# Editing a minibinder against a Shewanella spore coat protein

Target, spore coat protein from Shewanella: MKDITTAESVYLSLKAMERAVQAFADVADDWCEDDPKQALVQLLSENLTQQLQAHQQAVYGALSSIQPLAAA

Starting binder: NPFSPSPAAAANVLKKFKKAVELLDEMPPTPRASRHTNRAASELVDMLMRMGIDKDLVADAVRESIAKATDEELRAVLERKLREVEAAN

Co-folded model of the target and the binder:
Amino acid sequence: MKDITTAESVYLSLKAMERAVQAFADVADDWCEDDPKQALVQLLSENLTQQLQAHQQAVYGALSSIQPLAAA
Amino acid sequence: NPFSPSPAAAANVLKKFKKAVELLDEMPPTPRASRHTNRAASELVDMLMRMGIDKDLVADAVRESIAKATDEELRAVLERKLREVEAAN
């Protein structure tokens, strides 16, 4: 039951990040290719994707560590 | 929250958020673009809150973005999100 609440929190966090990254990627995909800012928008979209991946890795790593050590 | 980012990581994400909203404000104004930018701004604020960043820091970043925004619809979205952030526990 406590593990279910933690898993729910992790899931909701990851889904929120996925939605935000996708929403910004949709903007980047619609950006005019002739606009000089297009490269900056694409770079930021890639950076946000990397932030999501780093967050996922940190969360999954923390969950694995907590599970083996929860006996304390 | 054991999944909250470090203070340095939070500052970096907040800096990226403010830059992202600045770029959204510069997108050419069409009905399709407005729907996409408004959705993106809203989802980015939700992301900051779900990551566990301190709500006072999130509110500050949103206030800075509101002050810079030139698009009225984007500003209205950010103002609505600010009230949600301020109401969160």
């Amino acid at each position: 039951m406590k593990d279910i609440t933690t898993a729910e929190s992790v899931y909701l966090s990851l889904k929120a990040m996925e939605r935000a990254v996708q929403a910004f990627a949709d903007v980047a995909d619609d950006w005019c290719e002739d606009d000089p800012k297009q490269a900056l928008v694409q770079l930021l979209s890639e950076n946000l994707t990397q932030q999501l991946q780093a967050h996922q890795q940190a969360v999954y790593g923390a969950l694995s560590s907590i599970q083996p050590l929860a006996a304390a | 929250n054991p999944f909250s980012p470090s203070p340095a990581a939070a500052a970096n994400v907040l800096k990226k958020f403010k830059k992202a909203v600045e770029l959204l404000d510069e997108m050419p104004p069409t009905p399709r673009a407005s729907r996409h930018t408004n959705r993106a701004a809203s989802e980015l604020v939700d992301m900051l809150m779900r990551m566990g960043i301190d709500k006072d820091l999130v509110a500050d970043a949103v206030r800075e973005s509101i002050a810079k925004a030139t698009d009225e619809e984007l500003r209205a979205v950010l103002e609505r999100k600010l009230r949600e952030v301020e109401a969160a526990n």

All structures and binding outcomes here are predictions from computer-built interfaces, not measurements.

## Variant 1

The binder's edits were K to A at position 19, A to K at 20, L to Y at 23 and E to M at 43. K19 had grazed target L44, A20 had met target F24 and L44, L23 had touched target V41, and E43 had formed a salt bridge with target R19.

After these edits, the binder was predicted to hold the target far more loosely than the starting design, which remained the current lead. No reliable pose emerged. Burying a lysine among hydrophobic residues may have been costly, as may losing the salt bridge.

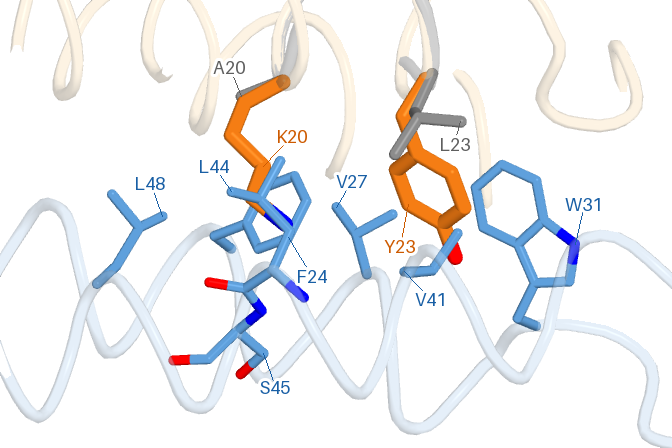
L23Y and A20K, laid onto the earlier pose near target F24, V41 and L44, with old side chains gray, new ones orange and target residues blue. Only one of the repeated predictions is pictured each time, with dashes for its possible hydrogen bonds; the text counts only contacts that most of the models share.

## Variant 2

This variant changed V to Y at position 13, M to V at 27 and R to E at 39. Loop residue M27 had rested against target V27, D30 and W31, while V13 and R39 had brushed target Q51 and A23, respectively.

If these edits were made, binding would probably be compromised, so they were dropped. The placement was too uncertain to show contacts, though a glutamate near the target's acidic residues could have been unfavorable.

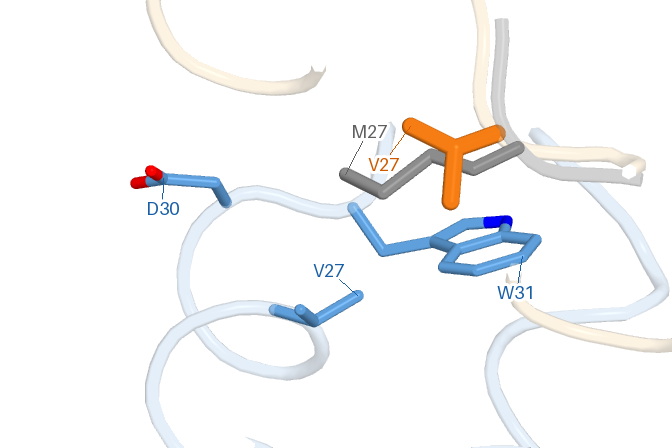
M27V with target V27, D30 and W31.

## Variant 3

The edits were F to L at position 3, V to I at 13 and K to M at 19. Loop residue F3 had touched target T6, V10, V59, A62 and L63; the other two lay at the interface's edge on helix 1.

The combination produced tighter predicted binding and became the current lead. L3 kept only target V59 and A62, while I13 and M19 remained peripheral. Helix 2 gained contacts with target A16 and A20, so the binder may have settled differently.

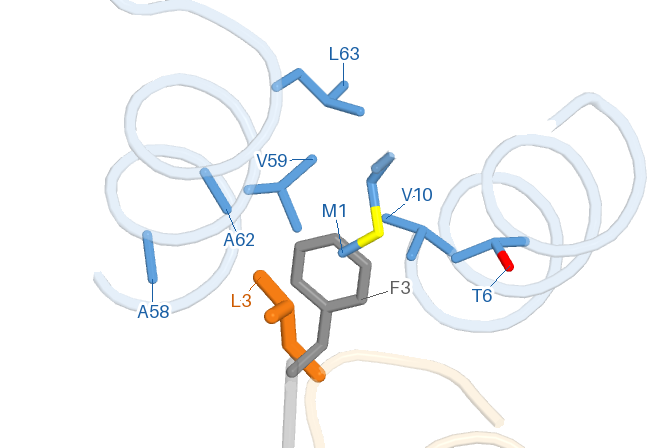
F3L with target T6, V10, V59, A62 and L63.

## Variant 4

The only edit was E to W at position 26, in helix 1. E26 had formed a salt bridge with target K37.

Afterward, the modelled binder held on more loosely than the current lead, and the edit was discarded. W26 found no lasting partner, and binder H36 lost its hydrogen bond to target D30. A charge opposite the target's lysine seemed more useful than hydrophobic bulk.

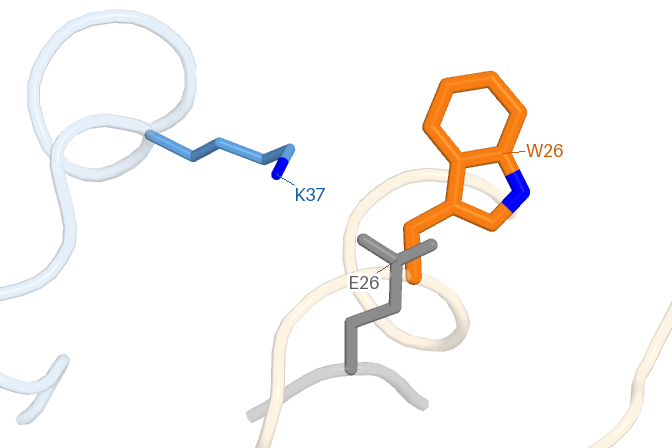
E26W with target K37.

## Variant 5

This variant changed P to S at position 2, K to R at 16, L to I at 24 and M to Y at 27. P2 had touched target V10, and K16 had hydrogen-bonded to target Q51. L24 and M27 had together covered target F24, V27, D30 and W31.

With these edits, binding would probably be severely compromised; none was kept. R16 hydrogen-bonded to target N47, but S2 drifted free, and both I24 and Y27 lost target V27. Poorer coverage of that hydrophobic patch was a plausible cause.

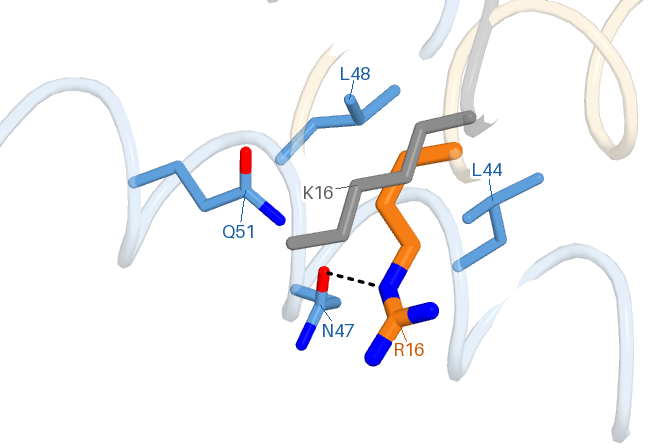
K16R with target L44, N47, L48 and Q51.

## Variant 6

The edits were K to T at position 16 and M to F at 51. K16 had hydrogen-bonded to target Q51, and M51, in helix 2, had leaned on target M17.

Compared with the current lead, the pair produced tighter computed binding and was carried forward. T16 preserved the hydrogen bond and added target L48, while F51 reached target H55 as well as M17. Threonine's methyl group and phenylalanine's ring could each have improved the fit.

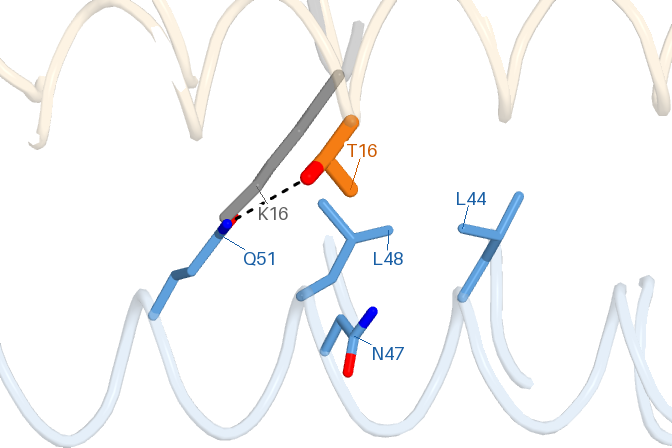
K16T with target L44, N47, L48 and Q51.

## Variant 7

This variant changed L to M at position 24, A to R at 40, E to D at 43 and F to I at 51. L24 had met target F24 and V27. Along helix 2, A40 had faced target A23, E43 target A20, and F51 target M17 and H55.

After these edits, the predicted hold was far looser, and the current lead stood. No dependable complex was modelled. Arginine may not have fitted where two alanines had met, but it was not tested alone.

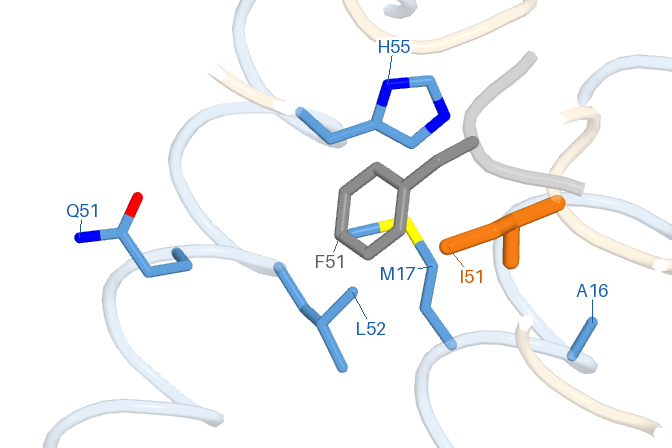
F51I with target M17, Q51, L52 and H55.

## Variant 8

The edits were M to F at position 19, A to W at 20, A to F at 40 and M to I at 47. M19 had touched target L44, the alanines target F24 and A23, and M47 target M17 and A20.

If these were made, binding would probably be badly compromised, so all were dropped. The binder could not be placed with confidence. Large rings replacing small side chains may have wedged the helices apart.

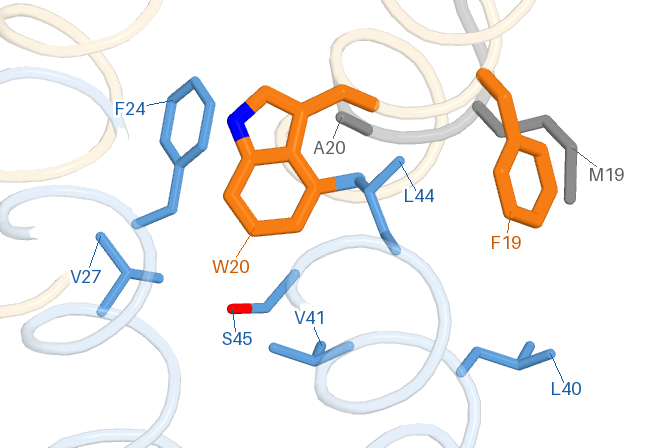
A20W and M19F with target F24, V27, V41 and L44.

## Variant 9

The single edit was R to K at position 39, in helix 2. R39 had only skimmed target A23 and D26.

Lysine produced tighter predicted binding and entered the current lead. K39 settled against target A23, perhaps because it is slimmer. On helix 1, T16 switched its hydrogen bond to target N47, and N12 bonded to target Q51.

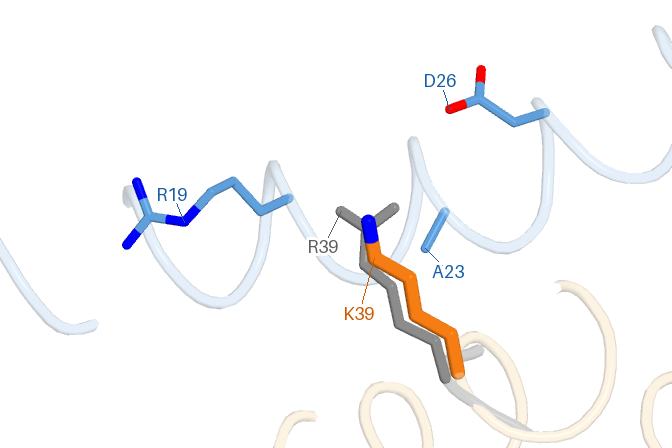
R39K with target R19, A23 and D26.

## Variant 10

Helix 1 changed from N to H at position 12, T to F at 16 and A to V at 20. N12 and T16 had supplied hydrogen bonds to target N47 and Q51, and A20 had faced target F24.

After these edits, the modelled binder held on much more loosely, and they were rejected. H12 disengaged, F16 touched only target L44 and L48, and V20 stayed against target F24. Lost hydrogen bonds and crowding were both plausible causes.

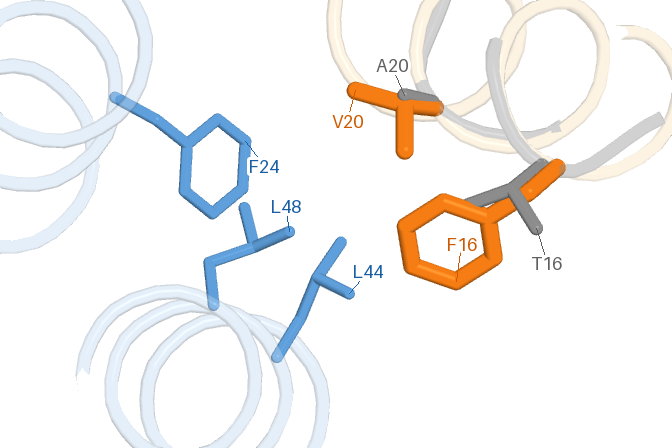
T16F and A20V with target F24, L44 and L48, the old binder laid onto the new pose.

## Variant 11

The edits were T to V at position 16, A to M at 20, L to F at 44 and F to I at 51. T16 had hydrogen-bonded to target N47, A20 and L44 had shared target F24, and F51 had touched target M17, Q51, L52 and H55.

With these edits, binding would probably be compromised; the current lead was retained. M20 and F44 gained hydrophobic contacts, but V16 lacked threonine's hydroxyl, and I51 lost target Q51 and L52. The gains apparently did not cover the losses.

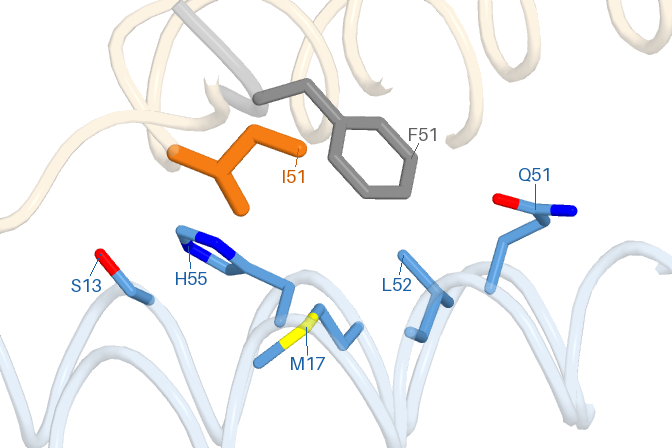
F51I with target M17, Q51, L52 and H55.

## Variant 12

The sole edit was R to N at position 50, in helix 2. R50 had lain against target A16 and M17.

Compared with the current lead, asparagine produced looser computed binding and was not adopted here. N50 hydrogen-bonded to target S13 and kept target M17 but lost target A16. The new bonding may not have repaid that loss and others elsewhere.

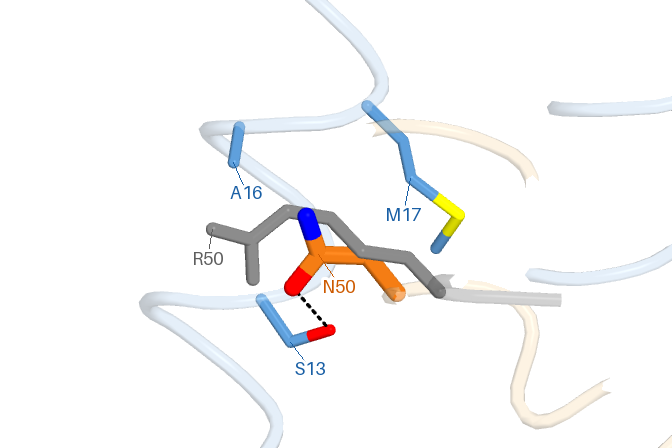
R50N with target S13, A16 and M17.

## Variant 13

This variant changed P to A at position 5, M to E at 19, H to R at 36 and D to S at 60. M19 had touched target L44, and H36, in helix 2, had hydrogen-bonded to target D30. P5 and D60 had no stable contacts.

After these edits, the binder was predicted to hold on more tightly and became the current lead. R36 formed salt bridges with target D29 and D30 and hydrogen-bonded to the backbone of target D26. E19 kept target L44, A5 grazed target H55, and S60 stayed clear. Arginine's match to the acidic patch was a likely contributor, though not isolated.

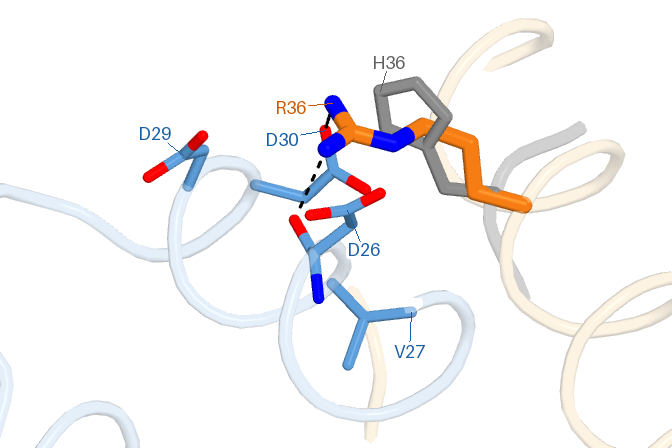
H36R with target D26, D29 and D30.

## Variant 14

The edits were P to L at position 2 and R to N at 50. P2 had touched target A62, and R50 target S13, A16 and M17.

If both were made, binding would probably be compromised, so neither was kept. L2 reached target I66, and N50 again bonded to target S13. However, binder N12 and T16 lost contacts, suggesting a less favorable seating of helix 1.

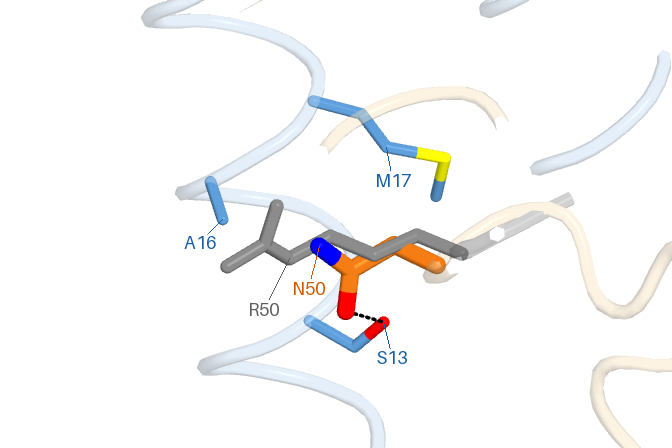
R50N with target S13, A16 and M17.

## Variant 15

The one edit was D to N at position 71, a loop residue with no persistent target contact.

It produced looser predicted binding than the current lead and was discarded. N71 also stayed clear of the target. Hydrogen bonds around target Q51 shifted, but the contacts did not explain the result.

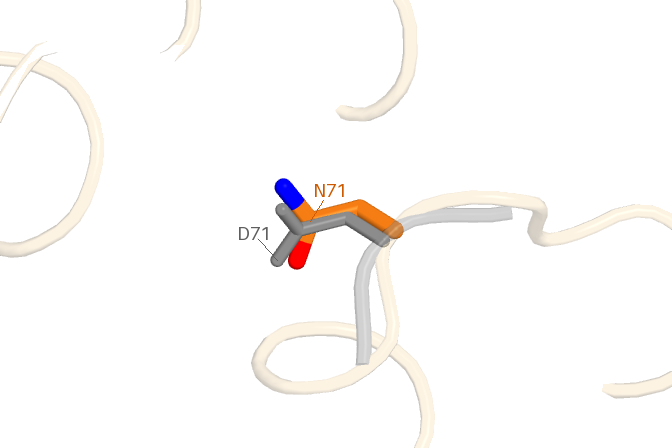
D71N, with no target residue close enough to be drawn.

## Variant 16

Helix 2 changed from T to R at position 37, E to Q at 43 and R to N at 50. T37 had brushed target V27, E43 had touched target A20, and R50 target S13, A16 and M17.

After these edits, the modelled binder held on more tightly and became the current lead. R37 and Q43 kept their predecessors' contacts, and N50 hydrogen-bonded to target S13. Since N50 alone had fared worse earlier, its companions probably mattered, perhaps by making the region facing the target's aspartates more positive.

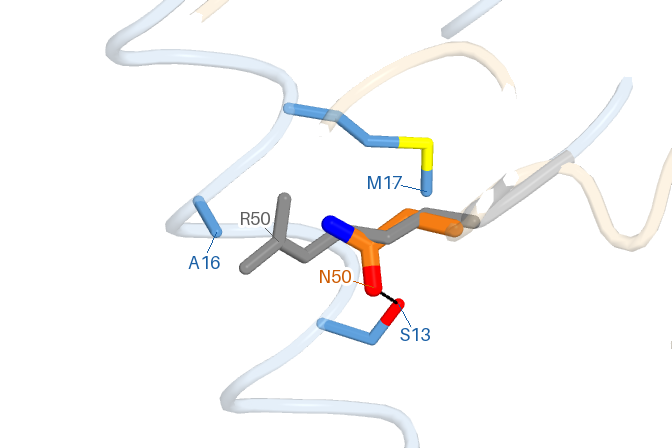
R50N with target S13, A16 and M17.

## Variant 17

The edits were A to N at position 33 and R to H at 36. A33 had rested on target D30, and R36 had engaged target D26, D29 and D30.

With these edits, binding would probably be heavily compromised; both were dropped. N33 only grazed target D30, and H36 offered it a hydrogen bond but no salt bridge. Shorter and mostly uncharged, histidine likely could not replace arginine.

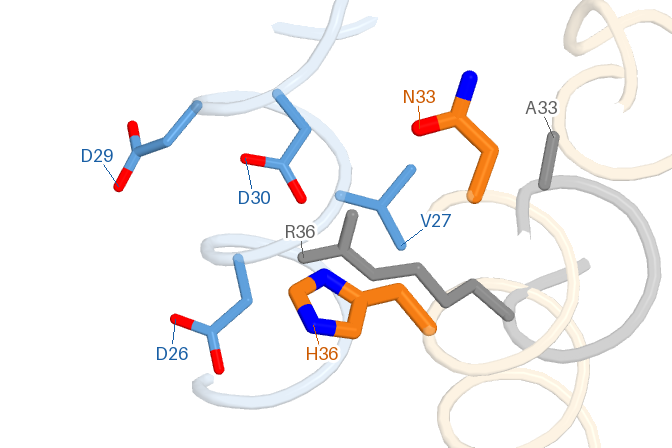
R36H and A33N with target D26, D29 and D30.

## Variant 18

This variant changed M to V at position 27, A to G at 33 and F to A at 51. M27 and A33 had both touched target D30, while F51 had spanned target M17, Q51, L52 and H55.

The smaller residues produced far looser computed binding and were rejected. V27 lost target D30, G33 scarcely reached it, and A51 only skimmed target S13 and H55. The edits probably left gaps at both ends of helix 2.

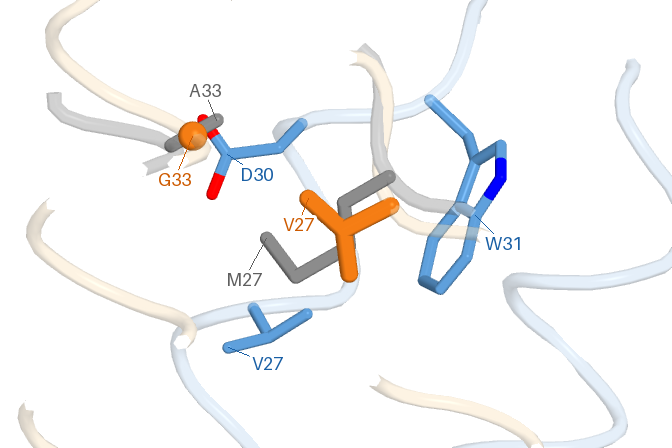
M27V and A33G with target V27, D30 and W31.

## Variant 19

The edits were A to V at position 20, R to K at 36 and R to V at 37. A20 had faced target F24, R36 had engaged target D26, D29 and D30, and R37 had brushed target V27.

After these edits, the predicted hold was looser, and the current lead stayed. V20 added target L44 and L48, and V37 remained peripheral, but K36 reached only target D30. Lysine may have lacked arginine's ability to engage several acceptors at once.

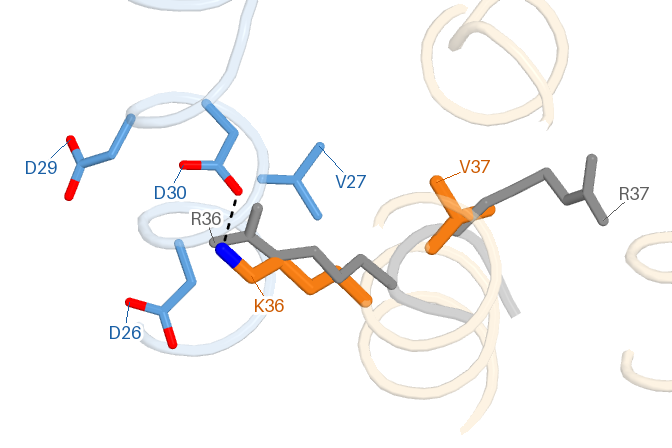
R36K and R37V with target D26, V27, D29 and D30.

## What this target wants

Variant 16 was best overall, with far better predicted binding than the start and a confidently modelled interface.

Final binder: NPLSASPAAAANILKTFKEAVELLDEMPPTPRASRRRNKAASQLVDMLMNFGIDKDLVASAVRESIAKATDEELRAVLERKLREVEAAN

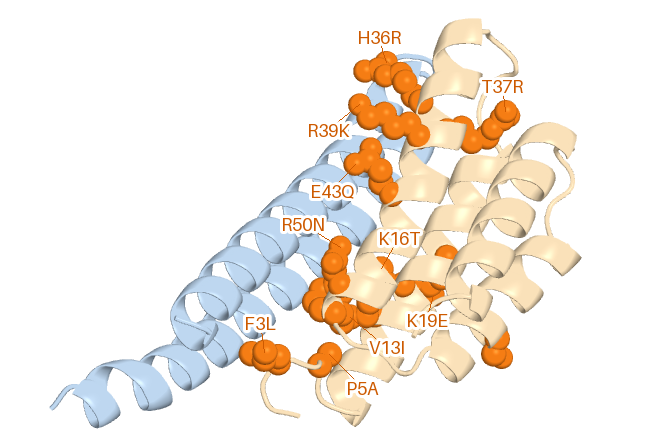
The final complex, with the target pale blue, the binder pale orange and side chains that differ from the start as orange spheres.

The predictions favor a closely fitted hydrophobic center. Binder L23, L24, M27 and L44 covered target F24, V27, W31, L40 and V41, with small alanines at binder positions 20 and 40. Binder M47 and aromatic F51 covered target M17, L48, L52 and H55.

Around that center, they favor matched polar groups: binder R32 and R36 against target D29 and D30, binder E26 against target K37, and binder N12 and T16 hydrogen-bonding to target Q51 and N47. Lysine was preferred to arginine at binder position 39, while N50 succeeded only alongside R37 and Q43.

They disfavor enlarging binder positions 20 and 40, shrinking 27 or 51, replacing the arginine at 36, and trading the salt bridge at 26 or the hydroxyl at 16 for hydrophobic surface. Most of these edits were tested in groups, so each individual preference remains an inference.